# Shaping a nanobody for a DUF2442 protein

How can a binder grip a surface that mixes oily side chains with negative charges? The site on this target, a DUF2442 domain-containing protein from the Terrabacteria group, offers tryptophan and isoleucine on its strands alongside several aspartates and glutamates. Covering the nonpolar groups releases water, but burying a carboxylate without a partner is costly.

Target sequence: MTISTSSDALAHPRAATVTVEASSLRVAVEDGREISVPLAWFDWLAKATDDQRRDFTLIGGGAGIWWEALDDGISVPRLFGLPEDI

Starting nanobody: QVQLQESGGGLVQPGGSLRLSCAASGFTLSTYNMRWYRQAPGEEREFVAFIHRHFGLTNYADSVKGRFTISRDNGKNTLYLQMNSLKPEDTAVYFCVARLPSGAFSWGQGTQVTVSS

Here is the predicted structure of the unmutated complex.
Amino acid sequence: MTISTSSDALAHPRAATVTVEASSLRVAVEDGREISVPLAWFDWLAKATDDQRRDFTLIGGGAGIWWEALDDGISVPRLFGLPEDI
Amino acid sequence: QVQLQESGGGLVQPGGSLRLSCAASGFTLSTYNMRWYRQAPGEEREFVAFIHRHFGLTNYADSVKGRFTISRDNGKNTLYLQMNSLKPEDTAVYFCVARLPSGAFSWGQGTQVTVSS
């Protein structure tokens, strides 16, 4: 028996707000969830200046957070332990 | 020594498709953020597509969004660019690019894509 679940029923979180704090990154998702992760998980972000850390853009409709000057980014679904779909 | 070799370019009619390949040697492709750039005659090199080293996070130039797809096959240590709905303005030499730990870019030799009737 194959149980089919809608791909829309799978959580594909989209960032609504991203806040860079002193030692953590806080991501508020459009569905109301929020996650806070240590900046230290991302050494390229932890080594950056405060100005660089705040200079991000949302890509893929909020599926990704991109720091152009740092040449790196974060997958929002991966923060929730979910498969990526950008 | 880090080496990148593109292939799959050619002549195609408008509206056609091509798939470019970039074989990486001397390093594990999945440990680097990878990019495609292109350069038309007399123009500067232009960003096309990006794929994150650890996640499936991707980004595209506005001019190719919805038409081009970057992907990789870690088992073959190969990066791909699927190009659909090609237009004459897509005519260029396409380069596979890795950003090294030093911050420098390592460029492939390029593969020519020509979109013409």

All structures and binding effects here are inferred by computation, not observed in experiments. Numbering runs sequentially along each chain, without an antibody scheme, and mutations always refer to the binder.

At the start, binder N33 and R35 (CDR1) and R99 (CDR3) converge on target D71. In CDR2, H52 and R53 engage target D72, while F50, F55, L57 and N59 cover neighboring surface.

## N33T, F55H, G56N and T58R

Problem: What do these four mutations do to the starting design?

Solution: Predicted binding is stronger, and this variant becomes the running best. N33 bonded to the backbone of target D71; T33 hydrogen-bonds to that residue and also touches target W66. H55 trades phenylalanine's broader packing for a hydrogen bond to target E84, although N56 loses glycine's backbone bond there. R58 settles against target I86, which threonine only grazed. Better polar matching may contribute, but no mutation is isolated.

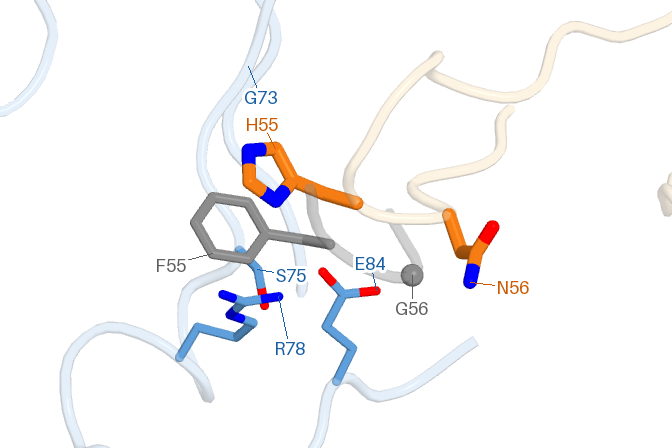
F55H and G56N near target S75, R78 and E84, with old side chains gray, new ones orange and target residues blue. Only one of the repeated predictions is pictured each time, with dashes for its possible hydrogen bonds; only those that persist from model to model count as bonds in the text.

## R35Y and F50M

Problem: How does the running best respond to R35Y in CDR1 and F50M in CDR2?

Solution: Predicted binding is essentially unchanged, so neither is kept. Y35 replaces salt bridges to target E68 and D71 with a hydrogen bond to E68. Methionine covers target W66 as phenylalanine did. The charge at binder position 35 appears dispensable here.

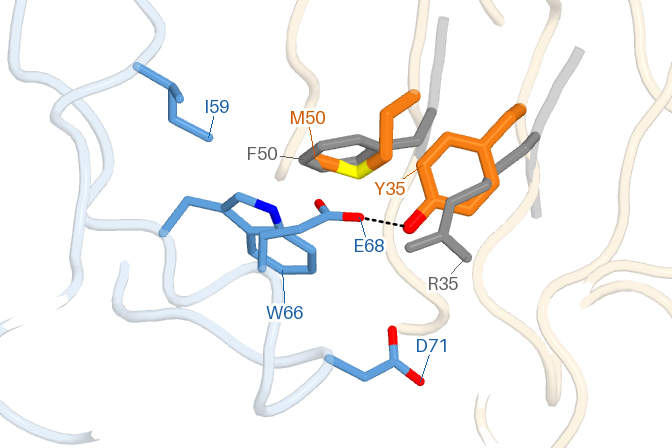
R35Y and F50M beside target I59, W66, E68 and D71.

## L57S, R58K, N59T and R99L

Problem: What follows from three neighboring CDR2 mutations plus R99L?

Solution: The set is computed to be strongly unfavorable and is dropped. No reliable pose emerges, so only the old contacts offer clues. Serine is too small to reproduce leucine's packing on target G73, I74 and S75, and L99 lacks the side-chain donor with which arginine could bond to the target E68 backbone.

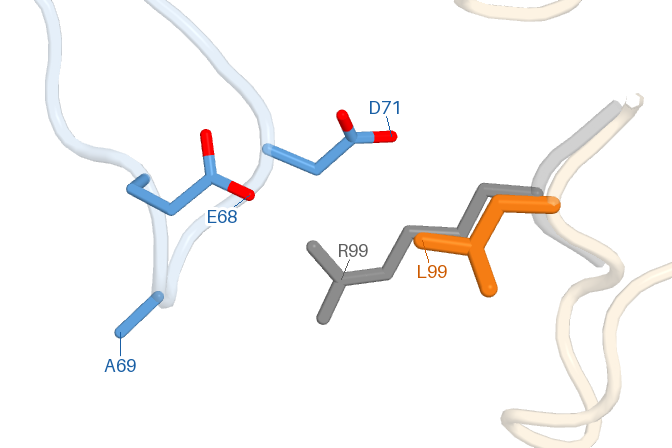
R99L overlaid on the earlier pose, near target E68, A69 and D71.

## R35S and R53Y

Problem: What happens when two arginines receive hydroxyl-bearing replacements?

Solution: The variant is predicted to bind far more weakly, its placement is uncertain, and it is discarded. These arginines formed salt bridges with target E68, D71 and D72. Since losing the charge at 35 was tolerated earlier, serine's short reach or the neutralization of 53 is the likelier cause.

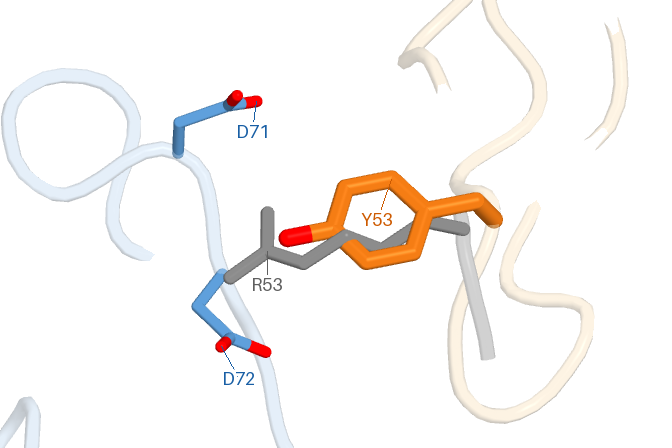
R53Y beside target D71 and D72.

## T33N, H52V, R53K and R58I

Problem: How does a return to N33 combine with H52V, R53K and R58I?

Solution: Predicted binding is reduced, and the running best stands. N33 gives up contact with target W66. V52 keeps that contact but loses histidine's bond to target D72. K53 bridges only to D72, where arginine also reached D71, and I58 leaves target I86. The cost cannot be assigned to any one loss.

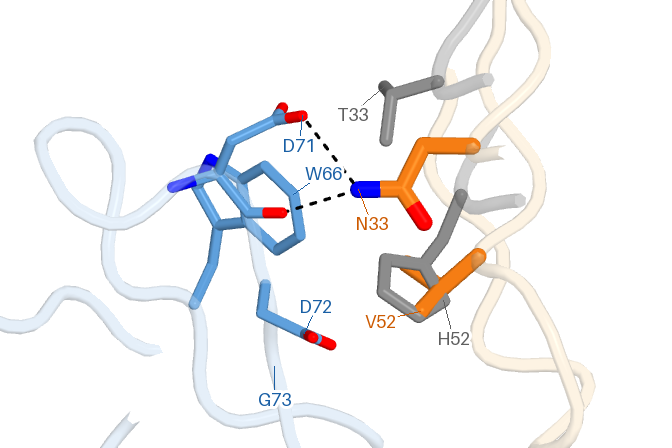
H52V and T33N among target W66, D71, D72 and G73.

## R53M and L57Y

Problem: What do methionine at 53 and tyrosine at 57 bring to CDR2?

Solution: They are predicted to be very harmful, yield no dependable pose, and are left behind. Methionine cannot replace arginine's salt bridges to target D71 and D72, and tyrosine may fit poorly against the strand where leucine lay.

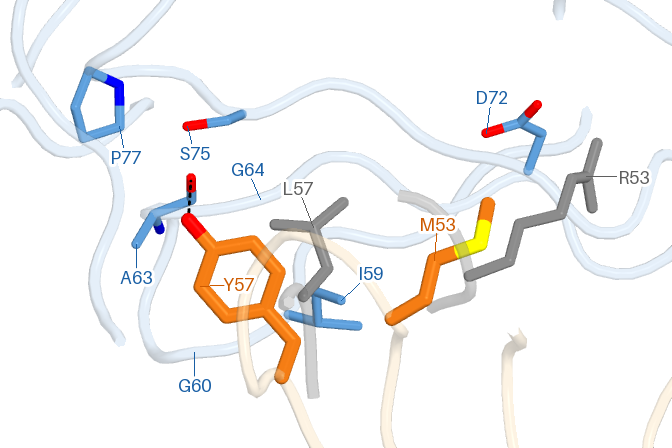
L57Y and R53M near target I59, G64, D72 and S75.

## H52V and N59E

Problem: How does H52V fare when paired with N59E?

Solution: This variant is predicted to bind much more tightly and becomes the running best. V52 retains contact with target W66 while giving up D72, and E59 lies against target I59 as asparagine did. Binder L57 shifts from target G73 toward A63 and G64. Valine plausibly suits the nonpolar indole, but it also appeared in a weaker variant, and these contacts do not explain so large a gain.

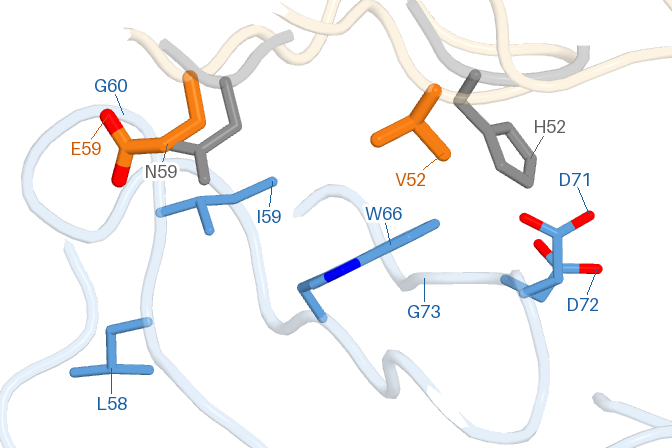
H52V and N59E near target I59, G60, W66 and D72.

## F50Y and R53Q

Problem: What is the effect of F50Y together with R53Q?

Solution: Predicted binding is much weaker, so both are rejected. Y50 adds a hydrogen bond to target W66 but loses phenylalanine's contact with target I59. Where arginine simply rested against target D72, Q53 hydrogen-bonds to it and to the D71 backbone. The new bonds may not repay the lost nonpolar contact and positive charge.

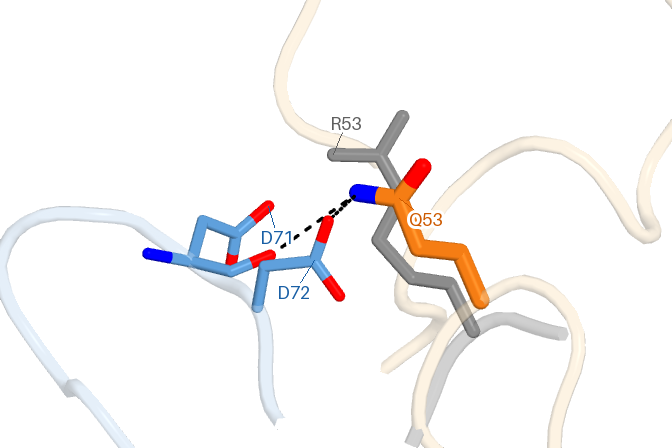
R53Q beside target D71 and D72.

## V52A and L57F

Problem: What if position 52 shrinks while 57 grows?

Solution: The pair is computed to be highly unfavorable and is not retained. Alanine still touches target W66, with less surface to offer. F57 gains target I59 but loses leucine's contact with target S75. A poorer shape match is plausible at either position.

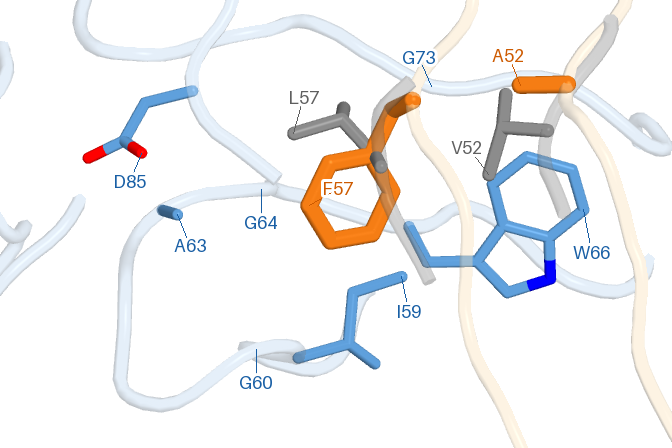
L57F and V52A near target I59, A63, G64 and W66.

## R35K, R53K and H55D

Problem: How do two lysines and an aspartate affect the running best?

Solution: Predicted binding is sharply reduced, and none is kept. K35 loses the salt bridges to target E68 and D71, while K53 touches target D72 as arginine did. H55 bonded to target E84 and the G73 backbone; D55 makes no lasting contact. Repulsion from E84 is a reasonable suspect.

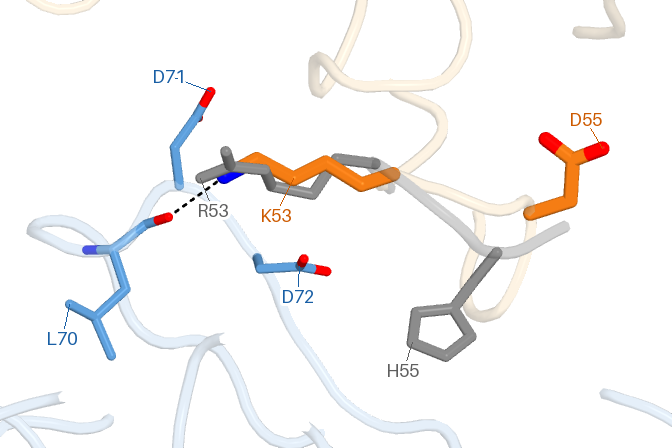
H55D and R53K near target L70, D71 and D72, with the old binder overlaid on the new pose.

## L29I, R35Y and R53K

Problem: What results from combining L29I with R35Y and R53K?

Solution: Predicted binding is improved, giving a new running best. Neither residue at 29 holds a target contact, and Y35 merely brushes target W66 in place of arginine's salt bridges. K53 moves from target D72 to D71, forming a salt bridge and a backbone hydrogen bond. Binder T33 also bonds to D71, and E59 to the target G60 backbone. Lysine may take over the role of R35, which would make its value depend on its neighbors.

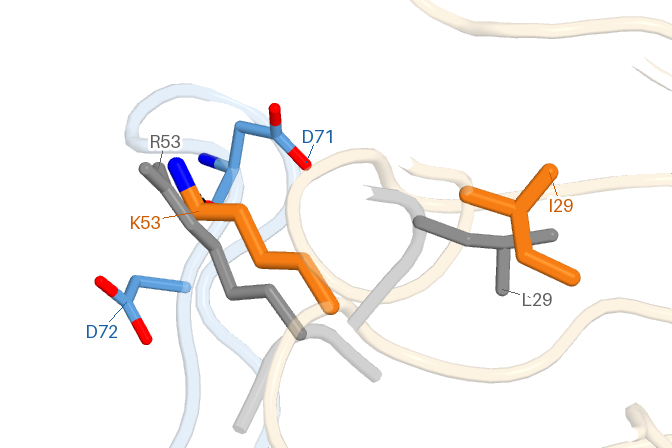
R53K and L29I, shown with target D71 and D72.

## Y35N and E59G

Problem: What comes of smaller residues at 35 and 59?

Solution: The variant is predicted to bind far more weakly, with no trustworthy pose, and is set aside. Y35 had little target contact, whereas E59 touched target I59 and bonded to G60. Glycine removes that side chain and may loosen CDR2.

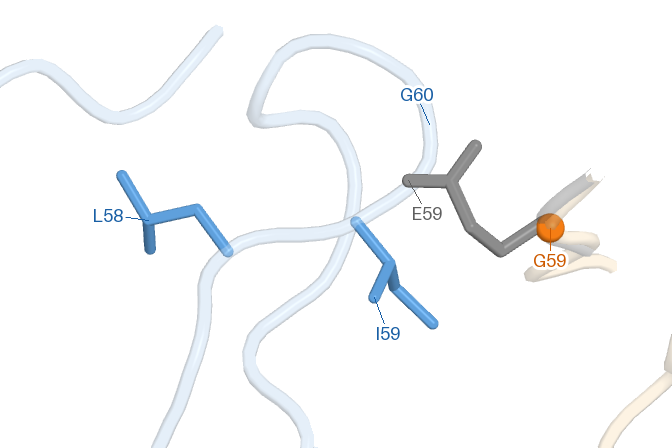
E59G overlaid on the earlier pose, beside target L58, I59 and G60.

## L57Y and R58Y

Problem: How does CDR2 respond to adjacent tyrosines?

Solution: Predicted binding is much weaker, and the running best is unchanged. Y57 keeps leucine's contacts with target G64 and S75 and adds I59. Y58 loses arginine's hydrogen bond to the target I86 backbone and makes only glancing contacts. That loss, or the added bulk, could be responsible.

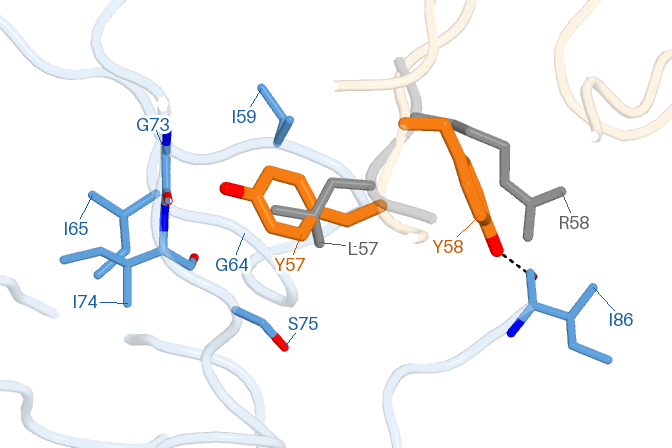
L57Y and R58Y near target I59, G64, S75 and I86.

## F50W and R99T

Problem: What do F50W in CDR2 and R99T in CDR3 do together?

Solution: They are computed to be very unfavorable, leave the pose unresolved, and are dropped. Tryptophan may crowd the space phenylalanine filled against target I59 and W66. Threonine probably cannot reach target E68 and D71 as arginine did.

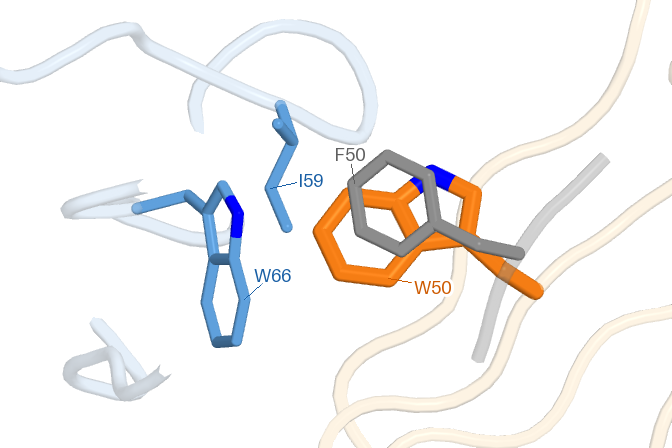
F50W beside target I59 and W66.

## T33R, F50E and E59L

Problem: What happens when 33 and 50 gain charges and 59 loses one?

Solution: This set is predicted to be severely harmful and is discarded. Without a credible pose, the explanation is tentative. Arginine may overfill threonine's place by target W66 and D71, E50 would bring charge to a nonpolar patch, and leucine's side chain cannot hydrogen-bond to target G60.

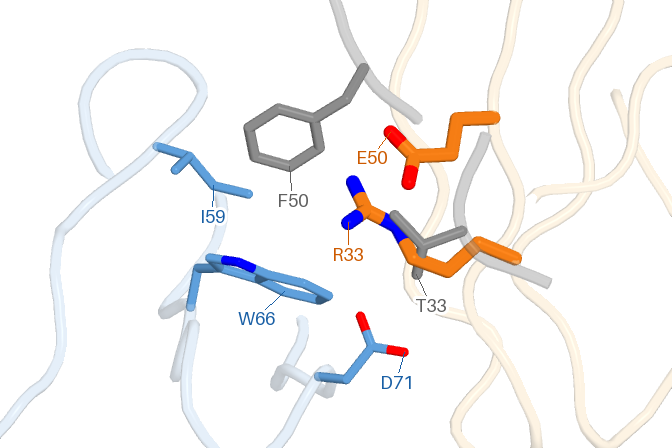
T33R and F50E near target I59, W66 and D71.

## L57W, R58K and E59D

Problem: How does tryptophan at 57 fare with shorter charged neighbors?

Solution: Predicted binding is weaker, so the mutations are not adopted. W57 spreads well beyond leucine's footprint, reaching target I59, W66 and I74, among others. However, K58 and D59 lose their predecessors' bonds to the target I86 and G60 backbones, and binder H55 and N56 lose bonds to target G73 and E84. Broader coverage apparently fails to compensate.

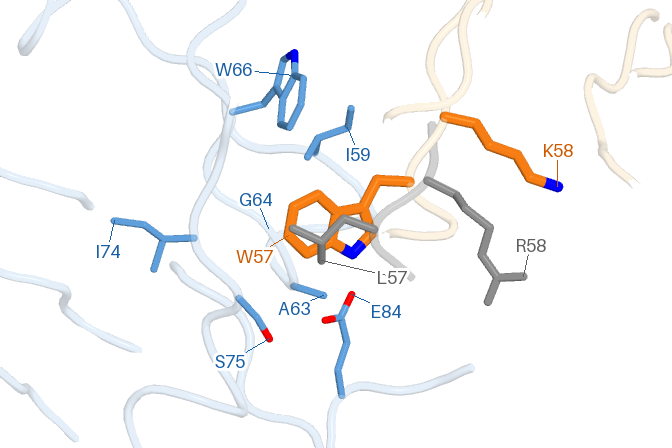
L57W and R58K near target I59, G64, W66, S75 and E84.

## What this target wants

The best design overall is the variant that introduces L29I, R35Y and R53K, retaining N33T, H52V, F55H, G56N, T58R and N59E. It is predicted to bind much more tightly than the start, with a confidently modelled interface.

Final nanobody: QVQLQESGGGLVQPGGSLRLSCAASGFTISTYTMYWYRQAPGEEREFVAFIVKHHNLREYADSVKGRFTISRDNGKNTLYLQMNSLKPEDTAVYFCVARLPSGAFSWGQGTQVTVSS

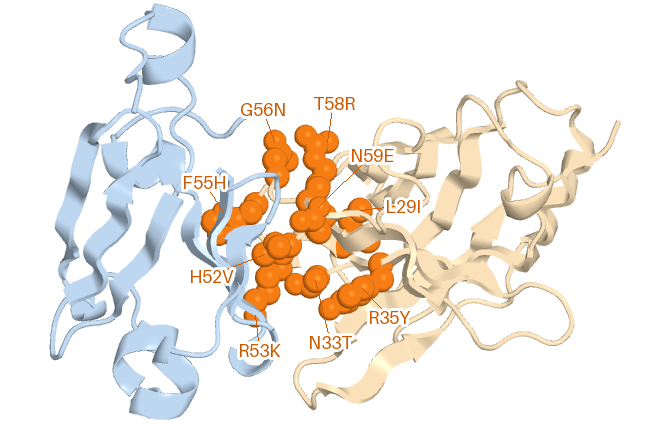
The final complex, with the target pale blue, the binder pale orange and side chains that differ from the start as orange spheres.

Because mutations come in groups, preferences at single positions remain inferences. The predictions favor an interface carried mostly by CDR2, with moderately sized nonpolar residues at its center: binder F50 and V52, assisted by T33, against target W66, and L57 against target G64 and S75. Around target D71 they favor a small hydrogen-bonding residue at 33 and positive side chains at 53 and 99, while 35 can be tyrosine. At the edges, they favor H55 and the N56 backbone bonding to target E84, and the long polar R58 and E59 reaching the backbones of target I86 and G60.

The predictions argue against neutralizing binder 53 or 99, placing an acid at 50 or 55, enlarging F50, replacing L57 with serine or an aromatic ring, and shortening 58 or 59. Extra contacts alone do not ensure stronger predicted binding.